Interviewer: The target is a tRNA methyltransferase from Bacillaceae, possibly just one domain of it, and the site lies mostly on helices.

Its sequence is: MKLIQNMVNYKVNIITGAELFKYARQFNVKISREDAEKIADYVRGKQLDIFDDEARSKALKDIAKITSPLTAKEINRVFVLLAK

The starting antibody Fv, numbered sequentially along each chain, is: VH: QVQLVQSGAEVKKPGASVKVSCKASGYTFDRYAIHWVRQAPGQGLEWMGRILVFLNWPKYAPRLQDRVTMTRDTSTSTVYMELSSLRSEDTAVYYCARTGVSHLEYWGQGTTVTVSS VL: DVVMTQSPLSLPVTLGQPASISCKSSQSLEFFQGEQYLNWFQQRPGQSPRRLIYEASNRDSGVPDRFSGSGSGTDFTLKISRVEAEDVGVYYCMQYRKLPFTFGQGTRLEIK

This is the structural model for those sequences.
């Protein structure tokens, strides 16, 4: 059953920086509003599959480059909650 | 502050079903997952599955997926685990546990389920 | 499934002496940036499990600093620098790198 996974991946694909920042605060994930905007711009349109370890790892490496290694680690906490 | 309070002990016959509740308090219920872990007498811990509350999305251990169902009731901040077609080897203490940043941070008190002829 | 193997399974220790528990996984628990997806739990007699260490080496709030975790990849260790009477119980490692989550068999720590 992949329906819910597709929904989550779709939401990630269209997420705004404002939404990402809001969710991060709700889950006690420490990222700045500026980094949230950069991440949202990065993921939009990529059709990222956060449930695939290799796709997720590549995305996190890219996110670390456009923000920081610490921000990428914080974002991965959200991915782990959803994927595991 | 965070509390998970489980329903009381159950005694069941083989072939029956049991439904254990886990009532959460002290945090925003639908922003986390609730896991179920069981422990047979004198044995170790076995992960049964989890429900991601805000998506109402269960995932089950493959060994149990045909017999276990996890549900939630957001109005009462309660998660349920139901195990069907009970066998004597299902005799165990059943724990619910909430995920934080890393998994299984807060645990319920446990619910003893005894399956006997 | 990722198999978690603990040793020893029984660990009698003299009060005040160190204790060391090994946990080995059948697959690497490492992910992005060297994060280790392994937790340690303590279960005192008659109680629910309690998390001690998360991500292999981070002590939870309220856990005494005599507890420390280390290791990476497939080999992990929990150490107690000076065992106290309250440390009696069973210790479990758990991996959350892959579903299903799996625990080691447990190590029963006793005061001899």
């Amino acid at each position: 059953m992949k329906l819910i996974q597709n929904m989550v991946n779709y939401k990630v694909n269209i997420i705004t920086g404002a939404e990402l920042f809001k969710y991060a605060r709700q889950f006690n994930v420490k990222i700045s509003r500026e980094d949230a905007e950069k991440i949202a711009d990065y993921v939009r349109g990529k059709q990222l599959d956060i449930f695939d370890d290799e796709a997720r790892s590549k995305a996190l490496k890219d996110i670390a480059k456009i923000t920081s290694p610490l921000t990428a680690k914080e974002i991965n906490r959200v991915f782990v909650l959803l994927a595991k | 502050q965070v509390q998970l309070v489980q329903s009381g002990a159950e005694v069941k016959k083989p072939g029956a079903s049991v439904k254990v509740s886990c009532k959460a308090s002290g945090y925003t219920f639908d922003r986390y997952a609730i896991h179920w872990v069981r422990q047979a007498p004198g044995q170790g811990l076995e992960w049964m599955g989890r429900i991601l509350v805000f998506l109402n999305w269960p995932k089950y251990a493959p060994r149990l997926q045909d017999r276990v169902t996890m549900t939630r009731d957001t109005s009462t901040s309660t998660v349920y685990m139901e195990l069907s077609s009970l066998r004597s080897e299902d005799t165990a203490v059943y724990y619910c546990a909430r995920t934080g940043v890393s998994h299984l941070e807060y645990w319920g008190q446990g619910t003893t389920v005894t399956v006997s002829s | 499934d990722v198999v978690m193997t603990q040793s020893p399974l029984s660990l009698p220790v003299t009060l005040g002496q160190p204790a060391s528990i090994s946990c080995k996984s059948s697959q690497s628990l490492e992910f992005f940036q060297g994060e280790q997806y392994l937790n340690w739990f303590q279960q005192r007699p008659g109680q629910s499990p309690r998390r001690l260490i998360y991500e292999a080496s981070n002590r939870d709030s309220g856990v005494p600093d005599r507890f420390s975790g280390s290791g990476s990849g497939t080999d992990f260790t929990l150490k107690i620098s000076r065992v106290e009477a309250e440390d009696v119980g069973v210790y479990y490692c758990m991996q959350y790198r892959k579903l299903p989550f799996t625990f080691g068999q447990g190590t029963r720590l006793e005061i001899k």

How are edits judged?

Designer: Structures and binding effects alike are computed, not measured. Each trial is compared with the baseline, the best design so far.

Interviewer: Could heavy-chain W57F with light-chain Q33L cost the binder some grip?

Designer: Yes, the predicted grip loosens. Phenylalanine keeps the tryptophan's contacts with target Ile4, Gln5 and Phe51 and adds Met1. Leucine reaches target Lys73 but cannot make glutamine's hydrogen bond to the Pro69 backbone. Either edit could be responsible.

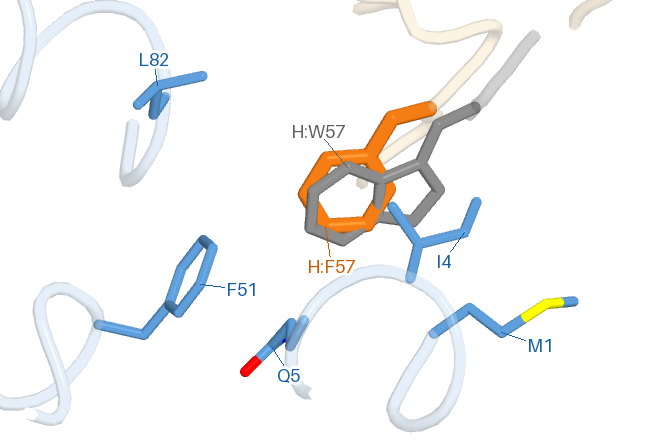
Heavy-chain W57F near target Ile4, Gln5 and Phe51, with the old side chain gray, the new one orange and target residues blue. In every panel, a dashed line is a polar contact in that particular model; the discussion ignores those that don't recur across predictions.

Interviewer: Would heavy-chain L55E with light-chain F31Y and F32L tighten or loosen the grip?

Designer: Loosen it sharply, by prediction. In the baseline, the two CDR-L1 phenylalanines cover a patch around target Leu60, while heavy-chain Leu55 grazes target Val8. The edited binder cannot be placed reliably, so contacts offer no explanation.

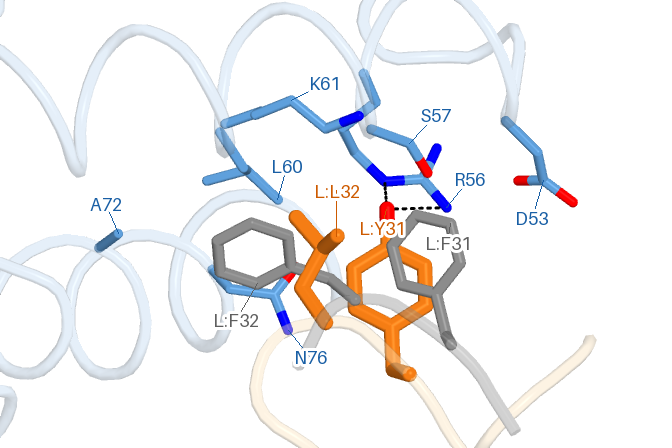
Light-chain F31Y and F32L near target Arg56, Leu60 and Lys61.

Interviewer: Are light-chain F31L and Y37F likely to hurt the interaction?

Designer: Yes, the predicted harm is large. Leucine keeps target Ser57 but lets go of Arg56, Leu60 and Asn76. Removing the tyrosine hydroxyl ends a hydrogen bond to target Asn76, and contact with Val80 goes too. Both edits plausibly contribute.

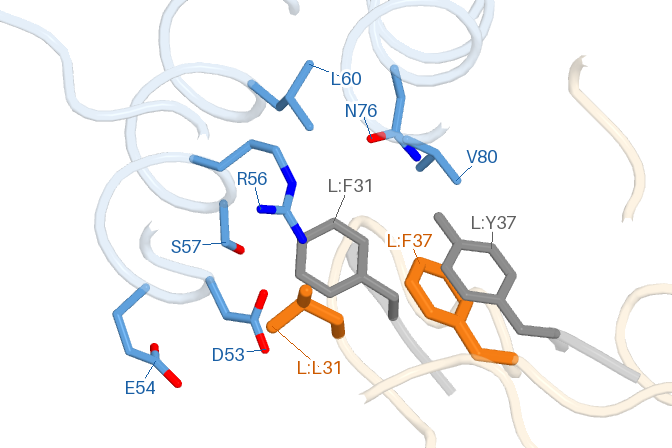
Light-chain F31L and Y37F near target Leu60, Asn76 and Val80.

Interviewer: Could heavy-chain R31Y with light-chain F31W cost some grip?

Designer: No, the modelled grip stays about as before. Tyrosine rests against target Gln26 and Phe27, as arginine does. Tryptophan still covers target Arg56, Ser57 and Leu60 and hydrogen-bonds to Asn76, suggesting this patch accepts a larger ring. Neither edit is kept.

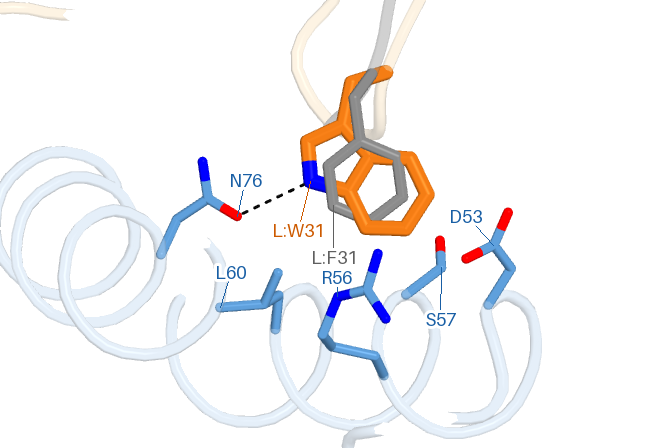
Light-chain F31W near target Arg56, Leu60 and Asn76.

Interviewer: Would light-chain E35L and L99E tighten or loosen the hold?

Designer: Loosen it greatly, the prediction says. Light-chain Glu35 lies against target Lys73 and hydrogen-bonds to Asn76; leucine does neither. In CDR-L3, the new glutamate gives up leucine's contact with target Lys84 and forms no salt bridge in return.

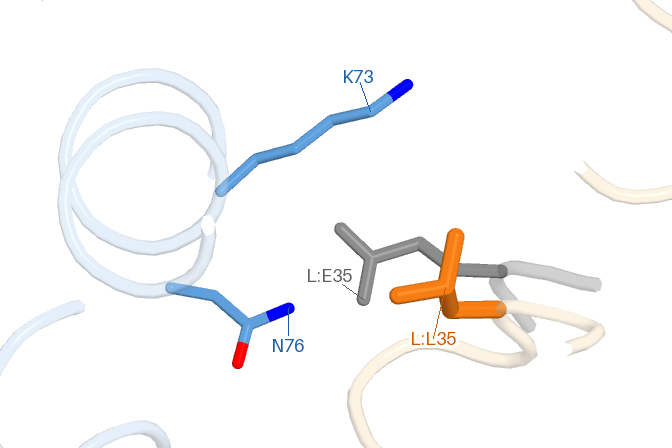
Light-chain E35L near target Lys73 and Asn76.

Interviewer: Is heavy-chain R31F with light-chain R97S and F101Y likely to hurt?

Designer: Yes, predicted binding weakens. Serine keeps a backbone hydrogen bond to target Lys84 but loses arginine's salt bridge to Asp53, a possible cause. The new tyrosine hydrogen-bonds to the target's Lys84 backbone, and the heavy-chain phenylalanine still meets target Gln26 and Phe27.

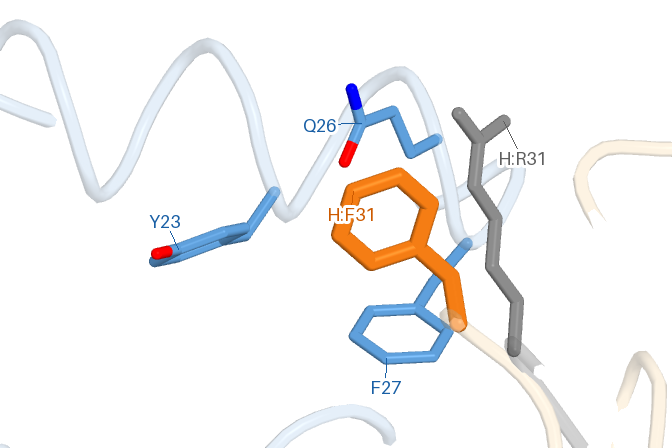
Heavy-chain R31F near target Gln26 and Phe27.

Interviewer: Could heavy-chain S102T with light-chain Q33E weaken the grip?

Designer: No, the computed grip tightens, and both edits enter the baseline. Neither serine nor threonine touches the target steadily, and glutamate loses the hydrogen bond to target Pro69, so direct contacts don't explain it. A new salt bridge between light-chain Glu55 and target Arg77 may contribute.

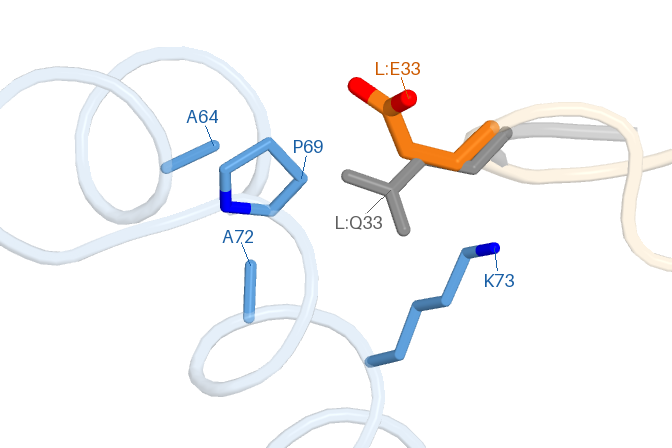
Light-chain Q33E near target Pro69 and Lys73.

Interviewer: Would light-chain E33I and Y37L tighten or loosen that grip?

Designer: Loosen it considerably, in the prediction. Isoleucine gains contact with target Lys73 and Asn76, but leucine loses the tyrosine's hold on target Asn76 and Val80. That again hints that light-chain Tyr37 matters.

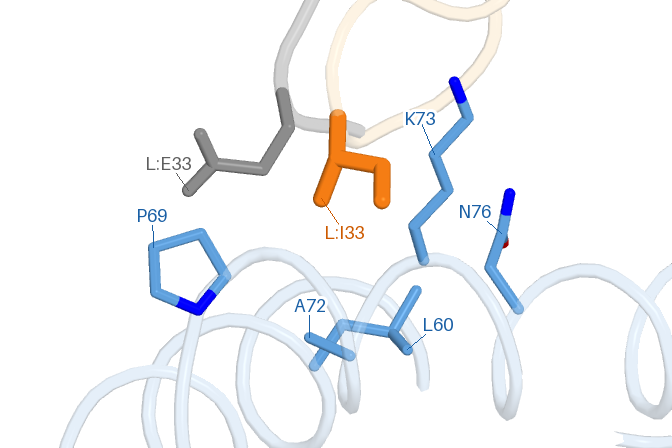
Light-chain E33I near target Pro69, Lys73 and Asn76.

Interviewer: Should heavy-chain Y32R and L52I be expected to hurt?

Designer: Yes, predicted binding falls steeply. Isoleucine keeps target Leu82 but loses Leu81, perhaps because it branches closer to the backbone. Arginine only skims target Phe27 and Asn28, and heavy-chain Arg50 loses a hydrogen bond to the target's Leu82 backbone.

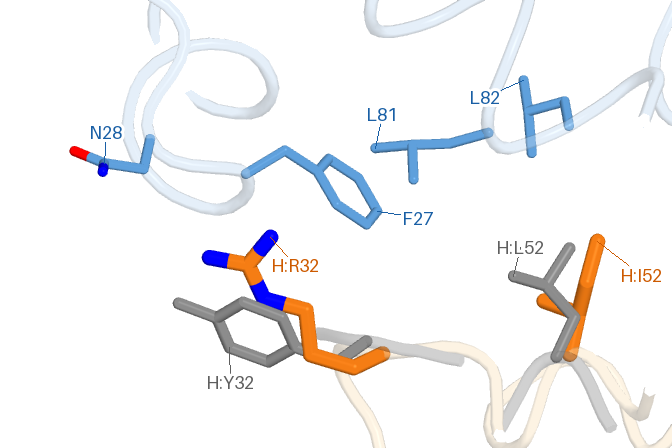
Heavy-chain L52I and Y32R near target Phe27, Asn28, Leu81 and Leu82.

Interviewer: Could light-chain F31L and R97K cost the binder some hold?

Designer: Yes, the modelled hold weakens. Leucine trades the ring's broad contact around target Leu60 for a backbone hydrogen bond to Ser57. Lysine, though still positive, misses the salt bridge to target Asp53, so arginine's reach and shape may matter.

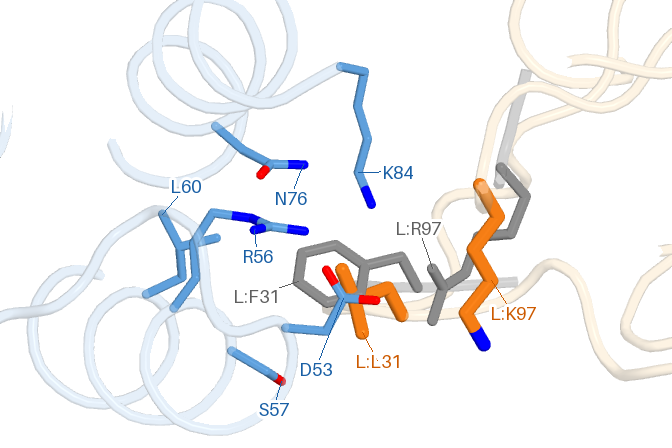
Light-chain F31L and R97K near target Asp53, Ser57, Leu60 and Lys84.

Interviewer: Would heavy-chain R31S and G100S tighten or loosen the grip?

Designer: Tighten it, by prediction, and both are carried forward. Heavy-chain Ser31 keeps a hydrogen bond to the target's Gln26 backbone, while heavy-chain Ser100, like glycine, only brushes target Leu81. The benefit may be indirect: heavy-chain Phe54 now meets target Gln26, and heavy-chain Val101 reaches target Val29 and Leu81.

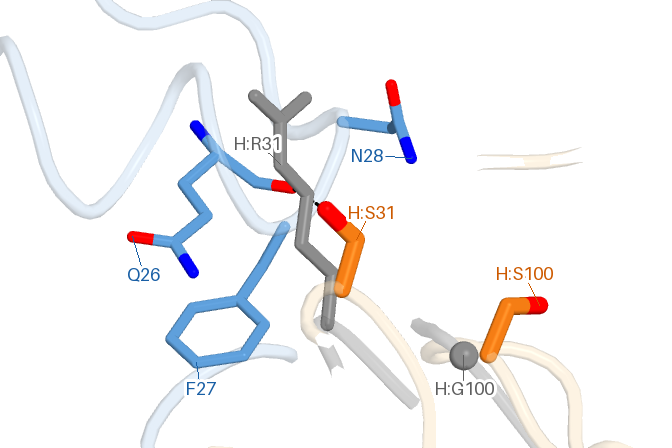
Heavy-chain R31S and G100S, shown with target Gln26, Phe27 and Asn28.

Interviewer: Are heavy-chain S31Y and W57F likely to hurt the interaction?

Designer: Yes, the expected loss is large. Tyrosine still hydrogen-bonds to target Gln26, though no longer to its backbone, and heavy-chain Tyr32 loses its bond to target Asn28. Phenylalanine touches the same residues as tryptophan, yet both trials containing W57F fall behind, so the larger ring may fill that surface better.

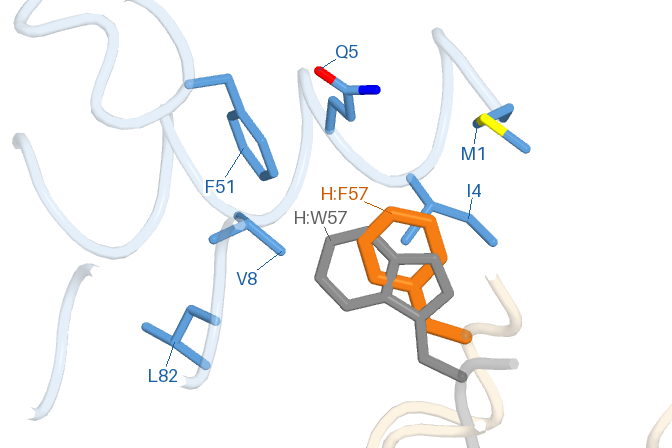
Heavy-chain W57F near target Met1, Ile4, Gln5 and Phe51.

Interviewer: Could heavy-chain V101S and H103I cost some grip?

Designer: No, the computed grip is about the same, and the baseline stands. Serine keeps target Arg77 but releases Val29 and Leu81, while isoleucine, like histidine, grazes target Val80. Gains elsewhere, including heavy-chain Leu52 returning to target Leu81, may compensate.

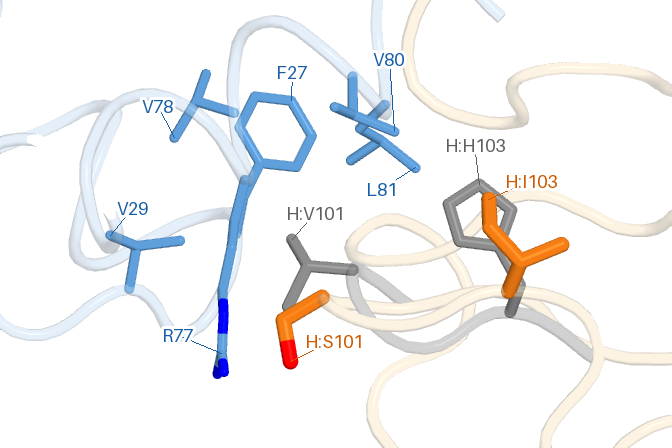
Heavy-chain V101S and H103I near target Val29, Arg77, Val80 and Leu81.

Interviewer: Would light-chain F31Q and Y54D tighten or loosen the hold?

Designer: Loosen it sharply, in the model. Glutamine hardly engages the helical patch that phenylalanine covers and loses target Leu60 altogether. Framework position 54 only skims target Arg77 either way, so the missing CDR-L1 ring is the likelier cause, though it isn't isolated.

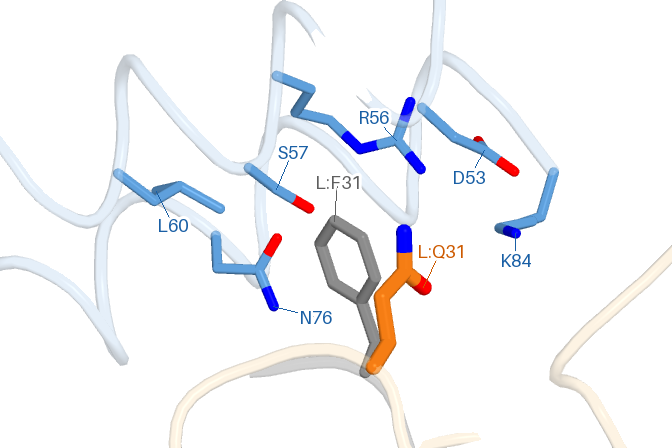
Light-chain F31Q near target Asp53, Arg56, Ser57 and Leu60.

Interviewer: Is heavy-chain V101G with light-chain Y96F and F101L likely to hurt?

Designer: No, it is predicted to help, and all three join the baseline. Light-chain Phe96 settles against target Val80, while glycine gives up most of valine's contact and leucine leaves target Lys84. Heavy-chain Asp30 and Ser31 gain hydrogen bonds to target Gln26, so the smaller side chains may let the binder seat differently.

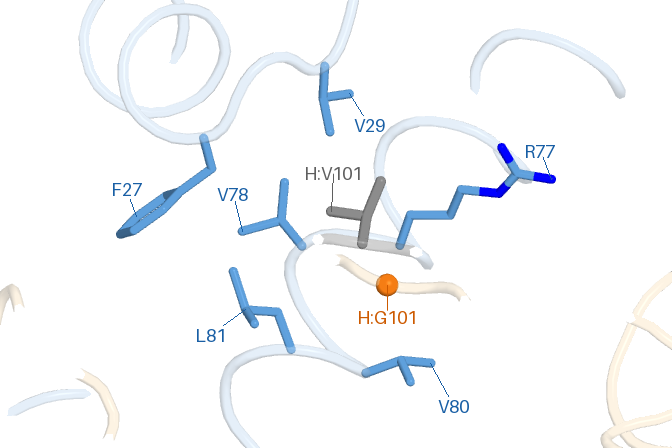
Heavy-chain V101G near target Arg77, Val80 and Leu81.

Interviewer: Could heavy-chain D30T and S31F cost some grip?

Designer: Yes, the predicted grip loosens. Both positions lose their hydrogen bonds to target Gln26, and phenylalanine's contact with Gln26 and Phe27 apparently doesn't make up for them. Light-chain Glu55 also loses its salt bridge to target Arg77.

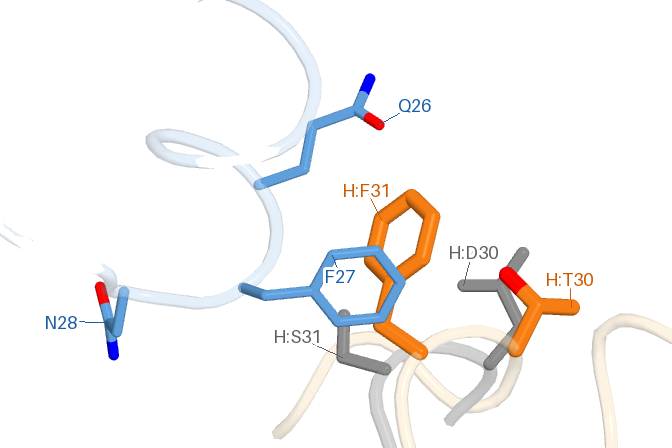
Heavy-chain D30T and S31F near target Gln26, Phe27 and Asn28.

Interviewer: Which design is best overall?

Designer: The one carrying heavy-chain R31S, G100S, V101G and S102T with light-chain Q33E, Y96F and F101L. Its predicted binding is far better than the starting design's, and its interface is modelled with confidence.

Its sequence is: VH: QVQLVQSGAEVKKPGASVKVSCKASGYTFDSYAIHWVRQAPGQGLEWMGRILVFLNWPKYAPRLQDRVTMTRDTSTSTVYMELSSLRSEDTAVYYCARTSGTHLEYWGQGTTVTVSS VL: DVVMTQSPLSLPVTLGQPASISCKSSQSLEFFEGEQYLNWFQQRPGQSPRRLIYEASNRDSGVPDRFSGSGSGTDFTLKISRVEAEDVGVYYCMQFRKLPLTFGQGTRLEIK

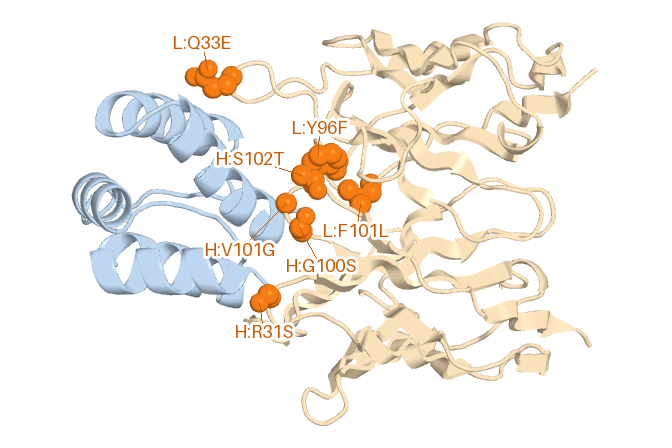
The final complex, with the target pale blue, the binder pale orange and side chains that differ from the start as orange spheres.

Interviewer: What does this target want from a binder?

Designer: Edits come in groups, so each preference is an inference. On the light chain, the predictions favor aromatic rings at 31 and 32 over target Leu60, Tyr37 against target Asn76 and Val80, glutamates at 33, 35 and 55 near target Lys73 and Arg77, and Arg97 paired with target Asp53.

On the heavy chain, they favor small polar Asp30 and Ser31 bonding to target Gln26, Tyr32 beside target Asn28, Leu52 on target Leu81 and Leu82, and bulky Trp57 over target Ile4 and Phe51.

They disfavor removing the ring at light-chain 31, shrinking heavy-chain Trp57, putting an aromatic in place of heavy-chain Ser31, and trading the polar groups at light-chain 35 and 37 for purely hydrophobic side chains.